# A helical minibinder for a Planctomycetales coiled-coil protein

Target, a coiled coil domain-containing protein from Planctomycetales (possibly a single domain): MSDSNQPEQKKDMLAQLISSLKQERDEIALKIHLGKEDLKDEWEKLEARWNQLNDDYEPAKKAAAETADDVWQALKLVGDELKSGFQKIRKSL

Starting binder: SIAATRRELRTLRSFRSQVRAMLRRRARAGVSPETEVDQKLRRGLRSLEQAEREAERELARERRRAAAQ

The two are predicted to dock like this:
Amino acid sequence: MSDSNQPEQKKDMLAQLISSLKQERDEIALKIHLGKEDLKDEWEKLEARWNQLNDDYEPAKKAAAETADDVWQALKLVGDELKSGFQKIRKSL
Amino acid sequence: SIAATRRELRTLRSFRSQVRAMLRRRARAGVSPETEVDQKLRRGLRSLEQAEREAERELARERRRAAAQ
Repeated sequence: MSDSNQPEQKKDMLAQLISSLKQERDEIALKIHLGKEDLKDEWEKLEARWNQLNDDYEPAKKAAAETADDVWQALKLVGDELKSGFQKIRKSL
Repeated sequence: SIAATRRELRTLRSFRSQVRAMLRRRARAGVSPETEVDQKLRRGLRSLEQAEREAERELARERRRAAAQ
């Protein structure tokens, strides 16, 4: 088990989190579209934050080997906050 | 290239904005700034600021080279 590249490990965890959030975002957006209007304003704020993270992450993936581990760790925490927000919305659906 | 460095800089600035926004949301919610989460966020913020400065210097160098041609 060679573990000499910590930035790659943190990048991979973030990529998995972003992919999971995309699936959850698609499911929530459909349910809100189908008539859960009372959650729409809070959902739009969360969706905008997810879009920002996702849109910026994809072009940065090739530069990830040069990006400090601390940056990927901080972005993972931003993604975790989004996950918590998605879960709150899902519980109110 | 100039275009590539500009894209990198926009991405770094967006990452920094997102990390800073999370710190502000946590502060508004009354979360202690001494939590391990906030310490990690601030370390990432410092690293982003450093990477931004490096990208800005690289962009300036690239523009000078292009202007000399």

The site ran from target Arg49 to Glu81 and was mostly helical. Its nonpolar surface included Ala60, Val71, Ala74, Leu75, Leu77 and Val78, bordered by polar Gln52 and acidic Asp56, Asp70 and Glu81. The binder engaged it with two helices.

All structures and binding outcomes here were computed, and none was tested experimentally. Each variant was built on, and compared with, the parent, meaning the best design up to that point. Mutations always refer to the binder.

## Contacts along both helices

The p.Ala29Arg and p.Gly44Ala variant was predicted to bind better, and became the parent. Arg29 brought a positive charge within grazing distance of target Glu81, where alanine had made no steady contact. Ala44, like glycine, only brushed target Asp70, Val71 and Ala74, but may have steadied the second helix. Neither mutation could be credited alone.

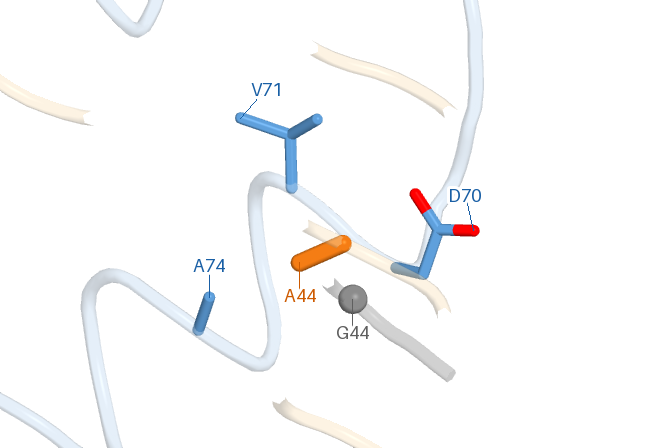
Binder p.Gly44Ala beside target Asp70, Val71 and Ala74, with the old side chain gray, the new one orange and target residues blue. Only one of the repeated predictions is pictured each time, with dashes for its possible hydrogen bonds; the discussion ignores those that don't recur across predictions.

Placed in this parent, p.Glu8Asp and p.Gln18Arg shifted predicted binding sharply for the worse. Asp8 traded packing on target Ala63 for a salt bridge to Lys62, and Arg18 replaced a hydrogen bond to target Asp56 with a salt bridge. However, binder Ser14 and Ser17 lost their hydrogen bonds to target Gln52, which may have outweighed the new charge pairs.

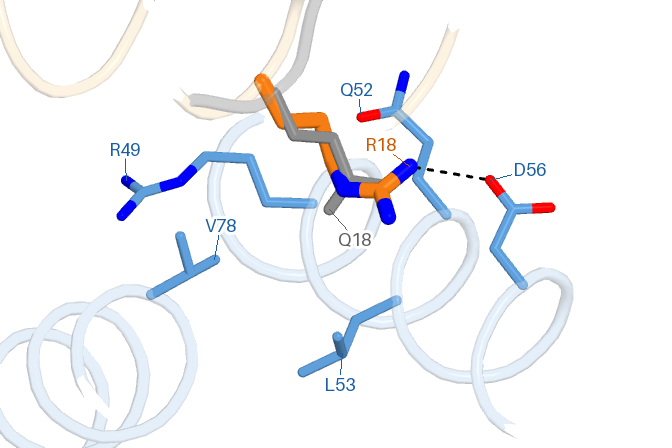
Binder p.Gln18Arg among target Gln52, Leu53 and Asp56.

The p.Met22Tyr mutation was a predicted downgrade. Tyrosine packed on the same target residues as methionine, Leu77, Val78 and Glu81, but contacts shifted along the first helix, and binder Thr11 left target Pro59. The rigid ring may have fitted less easily than a flexible chain.

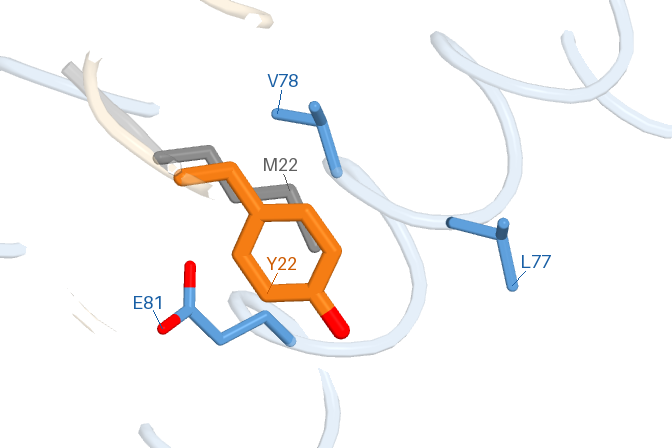
Binder p.Met22Tyr against target Leu77, Val78 and Glu81.

Following p.Ser14Ala and p.Met22Ile, the binder was expected to bind far less tightly, and no reliable pose emerged. Alanine lacked the hydroxyl that had bonded to target Gln52 and Asp56, while isoleucine put a shorter, branched chain where methionine had met target Leu77 and Val78. Either could have been responsible.

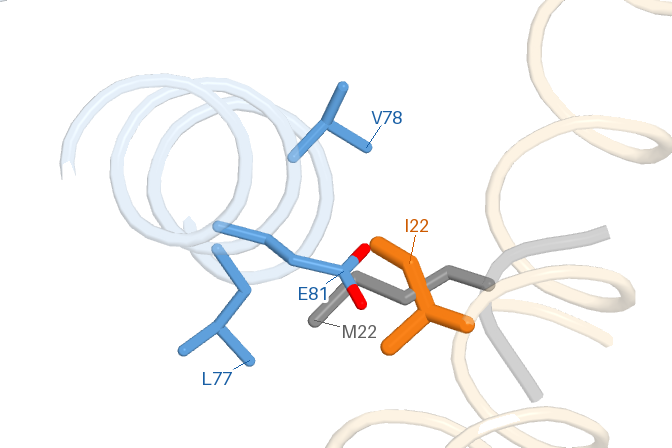
Binder p.Met22Ile near target Leu77, Val78 and Glu81.

For p.Thr11Met with p.Arg43Phe, the computed verdict was weaker binding. Met11 kept threonine's contact with target Ala60 but lost Pro59. Phe43 still packed on target Asp70, though without a positive charge to complement it.

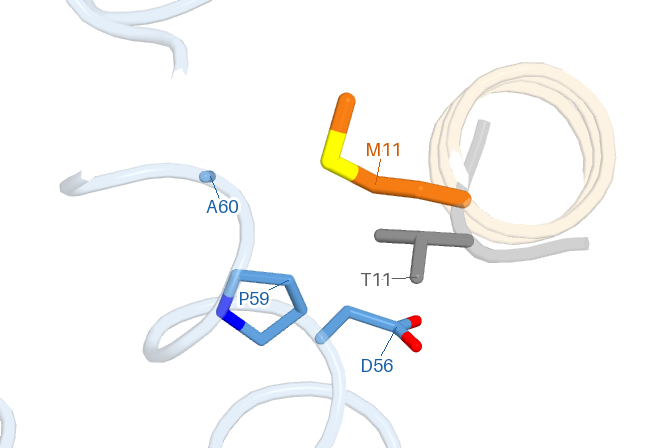
Binder p.Thr11Met beside target Asp56, Pro59 and Ala60.

The p.Thr11Asp and p.Phe15Ser variant was predicted to bind far worse and could not be placed with confidence. Thr11 had rested on target Pro59 and Ala60, and Phe15 had covered target Ala60, Ala74, Leu75 and Val78. An acid and a small polar residue were probably poor partners for this nonpolar surface.

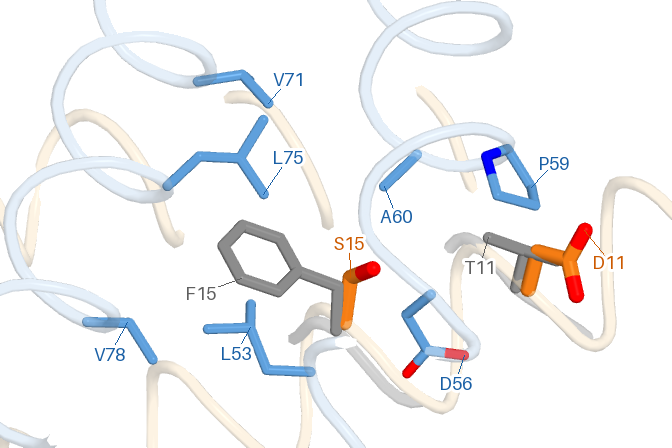
Binder p.Phe15Ser and p.Thr11Asp laid onto the parent's pose, near target Pro59, Ala60, Leu75 and Val78.

## The polar borders and neighboring packing

Introducing p.Ser47Tyr moved predicted binding unfavorably. Serine's hydrogen bond to target Asp70 gave way to ring packing on Thr67, Ala68 and Val71, while binder Phe15 lost target Ala74 and Val78. The added surface apparently did not repay those losses.

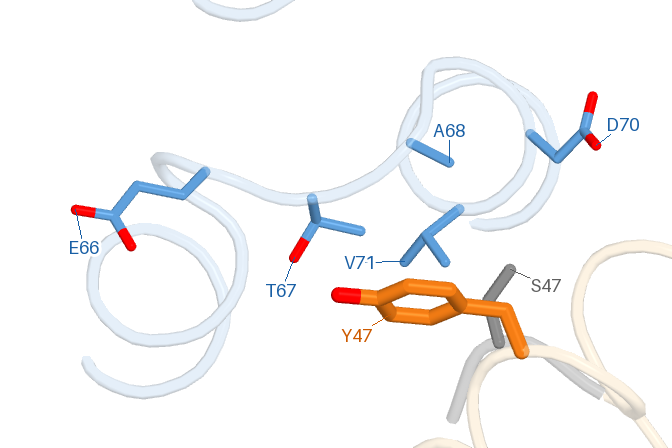
Binder p.Ser47Tyr near target Thr67, Ala68, Asp70 and Val71.

The p.Gln18Ile mutation counted as a downgrade in modelled binding. Isoleucine still packed on target Gln52 and reached Val78, but could not reproduce glutamine's hydrogen bond to Asp56. This single change suggested that polar bonding mattered more here than extra nonpolar contact.

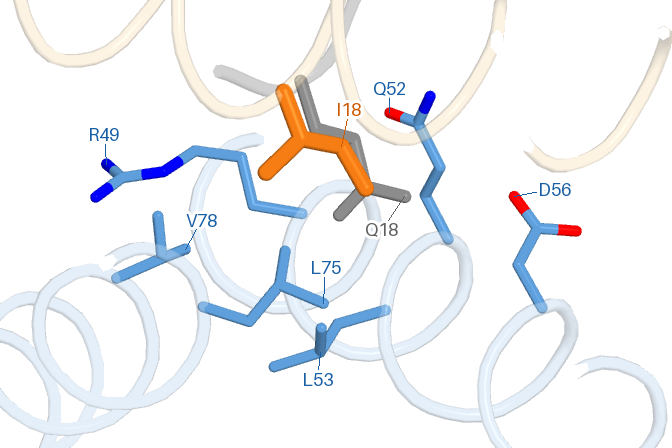
Binder p.Gln18Ile among target Gln52, Asp56 and Val78.

With p.Thr11Val and p.Met22Lys, the binder was expected to hold the target much less tightly. Val11 preserved packing on target Pro59 and Ala60. Lys22 stayed on target Leu77 and Val78 and formed a salt bridge with Glu81. Placing a charge against those nonpolar residues may have been costly, although the pairing left the cause open.

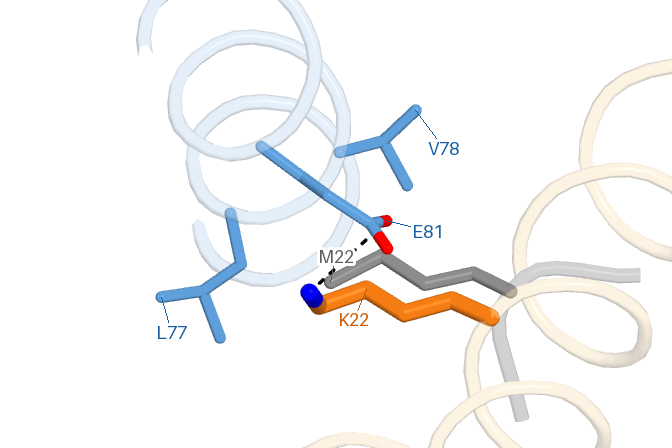
Binder p.Met22Lys against target Leu77, Val78 and Glu81.

The predicted verdict on p.Lys40Ile with p.Ser47Asp was that binding worsened. Ile40 retained lysine's packing on target Gln73 and Leu77. Asp47 replaced a hydrogen bond to target Asp70 with a close approach between two negative charges, a plausible source of the decline.

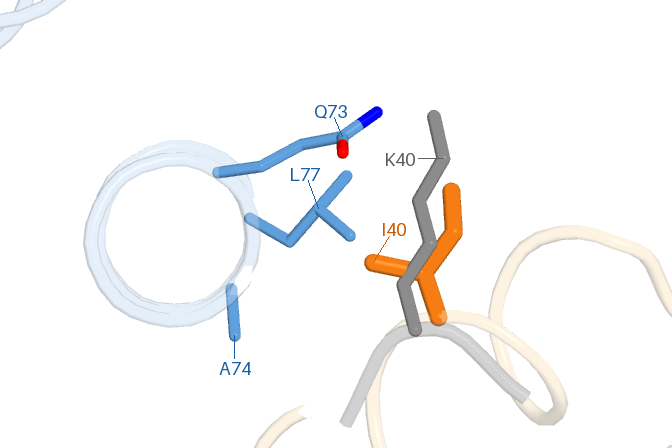
Binder p.Lys40Ile beside target Gln73, Ala74 and Leu77.

The p.Arg43Lys and p.Ala44Gln variant bound far worse in the prediction, with no dependable pose. Lysine conserved the charge that had lain against target Asp70. Glutamine was much larger than the alanine facing target Asp70, Val71 and Ala74, so crowding was a possible, unproven explanation.

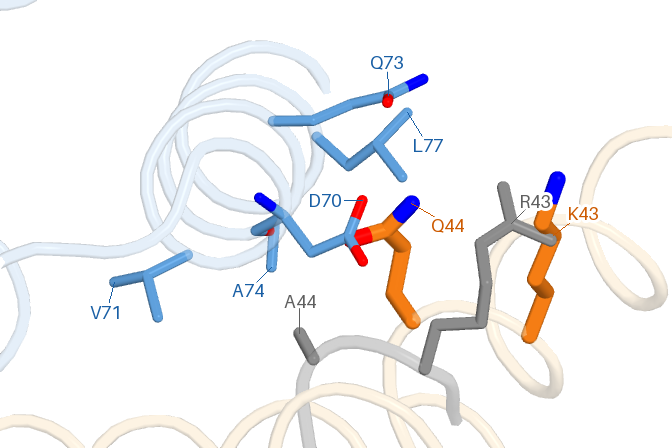
Binder p.Ala44Gln and p.Arg43Lys near target Asp70, Val71 and Ala74.

Together, p.Gln18Glu and p.Val37Ala shifted computed binding strongly in the unfavorable direction. Glu18 left target Gln52 and Asp56 for Val78, perhaps repelled by the aspartate. The smaller Ala37 still touched target Leu77. Binder Ser17 and Ser47 also lost their hydrogen bonds to the target.

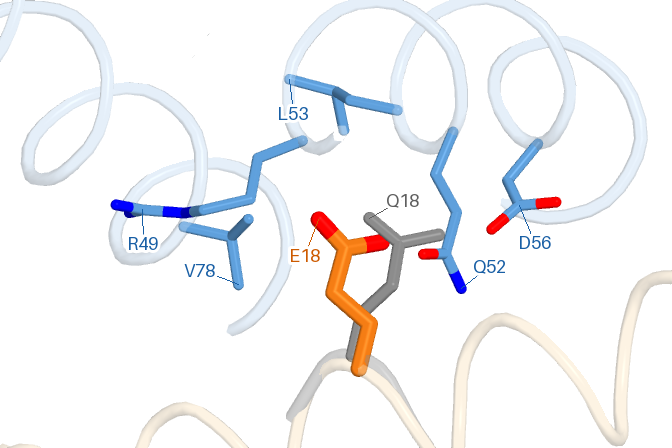
Binder p.Gln18Glu among target Gln52, Asp56 and Val78.

The pair p.Lys40Glu and p.Leu41Glu was a large predicted downgrade, leaving the binding pose uncertain. Lys40 had packed on target Gln73 and Leu77, and Leu41 on Ala74 and Leu77. The new carboxylates probably suited neither that nonpolar patch nor its acidic surroundings.

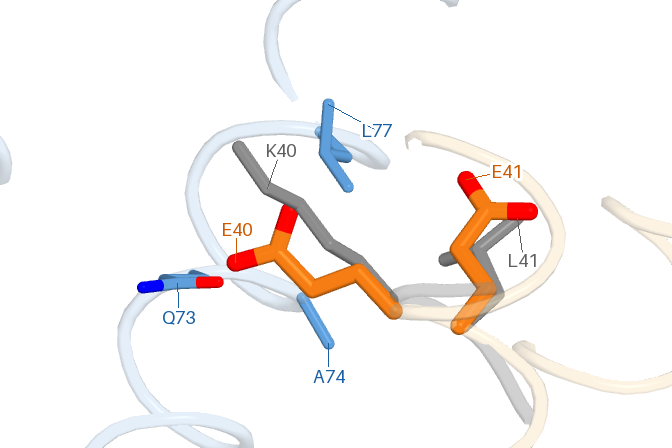
Binder p.Leu41Glu and p.Lys40Glu laid onto the parent's pose, beside target Gln73, Ala74 and Leu77.

## The Glu81 end and the nonpolar center

After p.Arg25Gln, the binder was predicted to bind much less tightly and had no trustworthy pose. Arginine had packed against target Arg49, despite their like charges, and formed a salt bridge with Glu81. Neutral glutamine removed both the repulsion and the bridge, suggesting that the bridge mattered more.

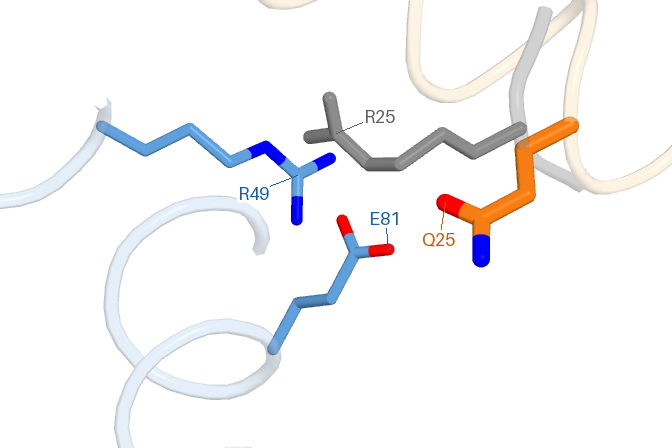
Binder p.Arg25Gln near target Arg49 and Glu81.

For p.Phe15Leu, the computed verdict was improved binding, and this variant became the parent, retaining Arg29 and Ala44. Leucine kept contact with target Ala60 and Leu75, gave up Ala74 and Val78, and gained Asp56. Binder Lys40 also left target Gln73. The contacts alone did not explain the gain, though a smaller nonpolar side chain may have seated more comfortably.

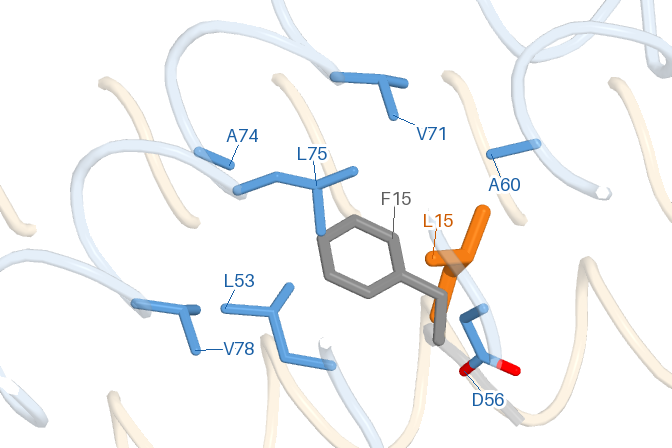
Binder p.Phe15Leu among target Asp56, Ala60, Ala74, Leu75 and Val78.

The p.Arg25Trp and p.Ser47Asn variant was predicted to bind far worse than this new parent, and no convincing complex formed in the model. Tryptophan could not supply the salt bridge to target Glu81, echoing the glutamine result. Asparagine also altered the side chain that had bonded to target Asp70, so the blame could not be divided.

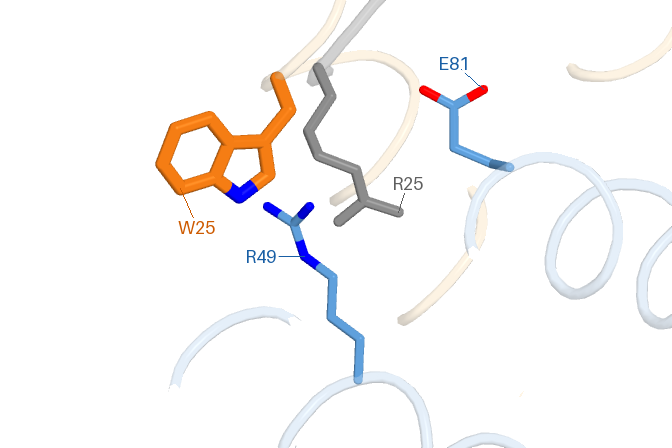
Binder p.Arg25Trp near target Arg49 and Glu81.

## The flanks of the interface

On its own, p.Lys40Phe shifted predicted binding far downward, with no settled pose. Lysine had laid its flexible chain on target Leu77. Isoleucine had kept that contact in an earlier, paired variant, so the ring's bulk may have been a problem beyond the loss of charge.

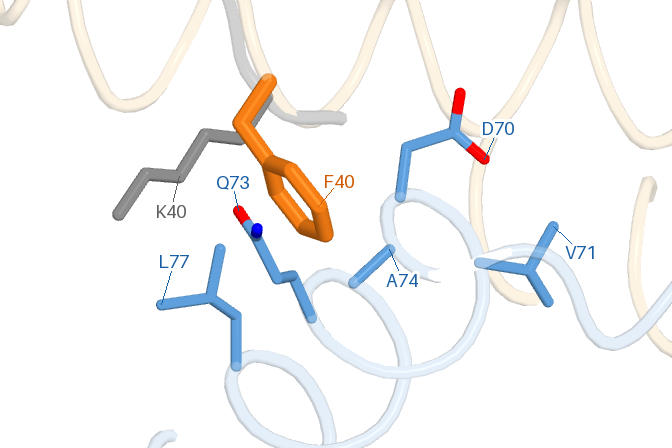
Binder p.Lys40Phe laid onto the parent's pose, near target Gln73, Ala74 and Leu77.

Combining p.Glu8Tyr with p.Ser47Gly amounted to a major downgrade in expected binding. Tyr8 removed a like-charge approach to target Glu66, packed on Thr67 and bonded to the backbone of Ala68. Gly47, however, lost the hydrogen bond to target Asp70 and may have loosened its helix. Binder Thr11 and Leu15 also slipped off target Pro59 and Ala60, respectively.

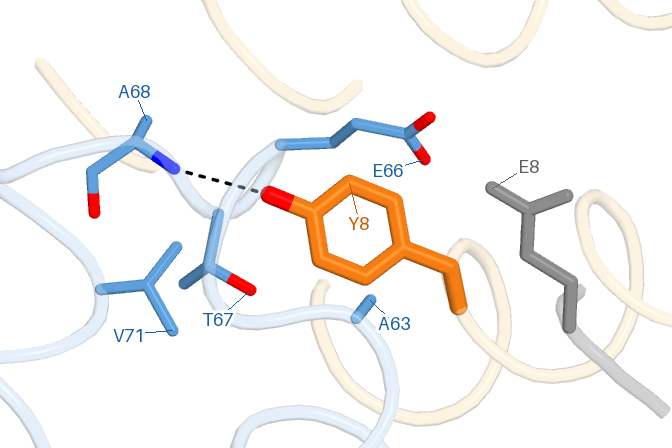
Binder p.Glu8Tyr near target Glu66, Thr67 and Ala68.

Following p.Thr11Asn and p.Leu41Val, the binder was expected to bind far less tightly. Asn11 still packed on target Pro59, but Val41 made no steady contact where leucine had reached target Ala74 and Leu77. Neighboring binder Lys40 lost target Leu77 too, pointing to the shortened side chain as a possible cause.

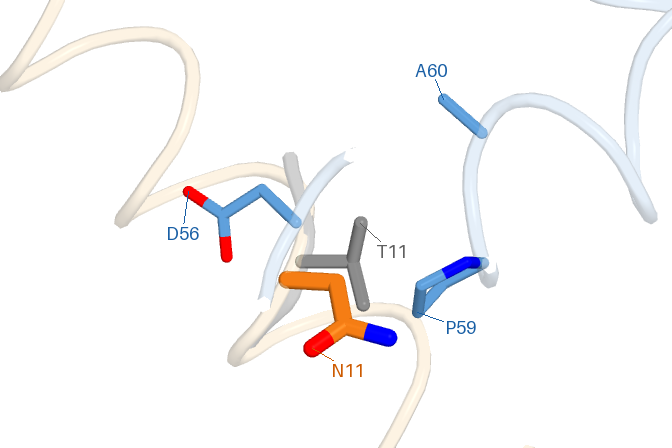
Binder p.Thr11Asn beside target Asp56, Pro59 and Ala60.

## The resulting complex

The best design carried p.Phe15Leu, p.Ala29Arg and p.Gly44Ala. It was predicted to bind far better than the starting binder, with a confidently modelled interface in which binder Arg29 now joined Arg25 in a salt bridge to target Glu81.

Final binder: SIAATRRELRTLRSLRSQVRAMLRRRARRGVSPETEVDQKLRRALRSLEQAEREAERELARERRRAAAQ

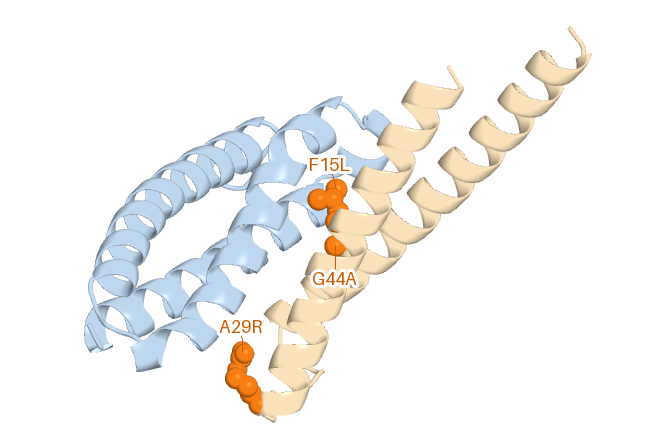
The whole final complex, with the target pale blue, the binder pale orange and side chains that differ from the start as orange spheres.

## What the target favors

The predictions favored moderately sized, nonpolar side chains at the center: binder Leu15 on target Ala60 and Leu75, Met22 on Leu77 and Val78, and Leu41 on Ala74 and Leu77. Binder Val37, Lys40 and Leu48 extended the packing over target Leu77 and Val71, with a small alanine at binder position 44.

At the borders, they favored neutral hydrogen-bonding residues: binder Ser14 and Gln18 for target Gln52 and Asp56, Ser17 for Gln52, and Ser47 for Asp70. Positive charge suited target Glu81, with the clearest evidence for binder Arg25.

The predictions argued against aromatic rings at binder positions 22, 40 and 47, and against removing the charge at 25 or the polar group at 18. Paired mutations gave less certain warnings against acids near target Asp56 and Asp70, charges on the nonpolar center, a shorter residue at binder position 41 and a larger one at 44. New salt bridges or extra packing did not by themselves improve predicted binding, and often came with lost contacts elsewhere.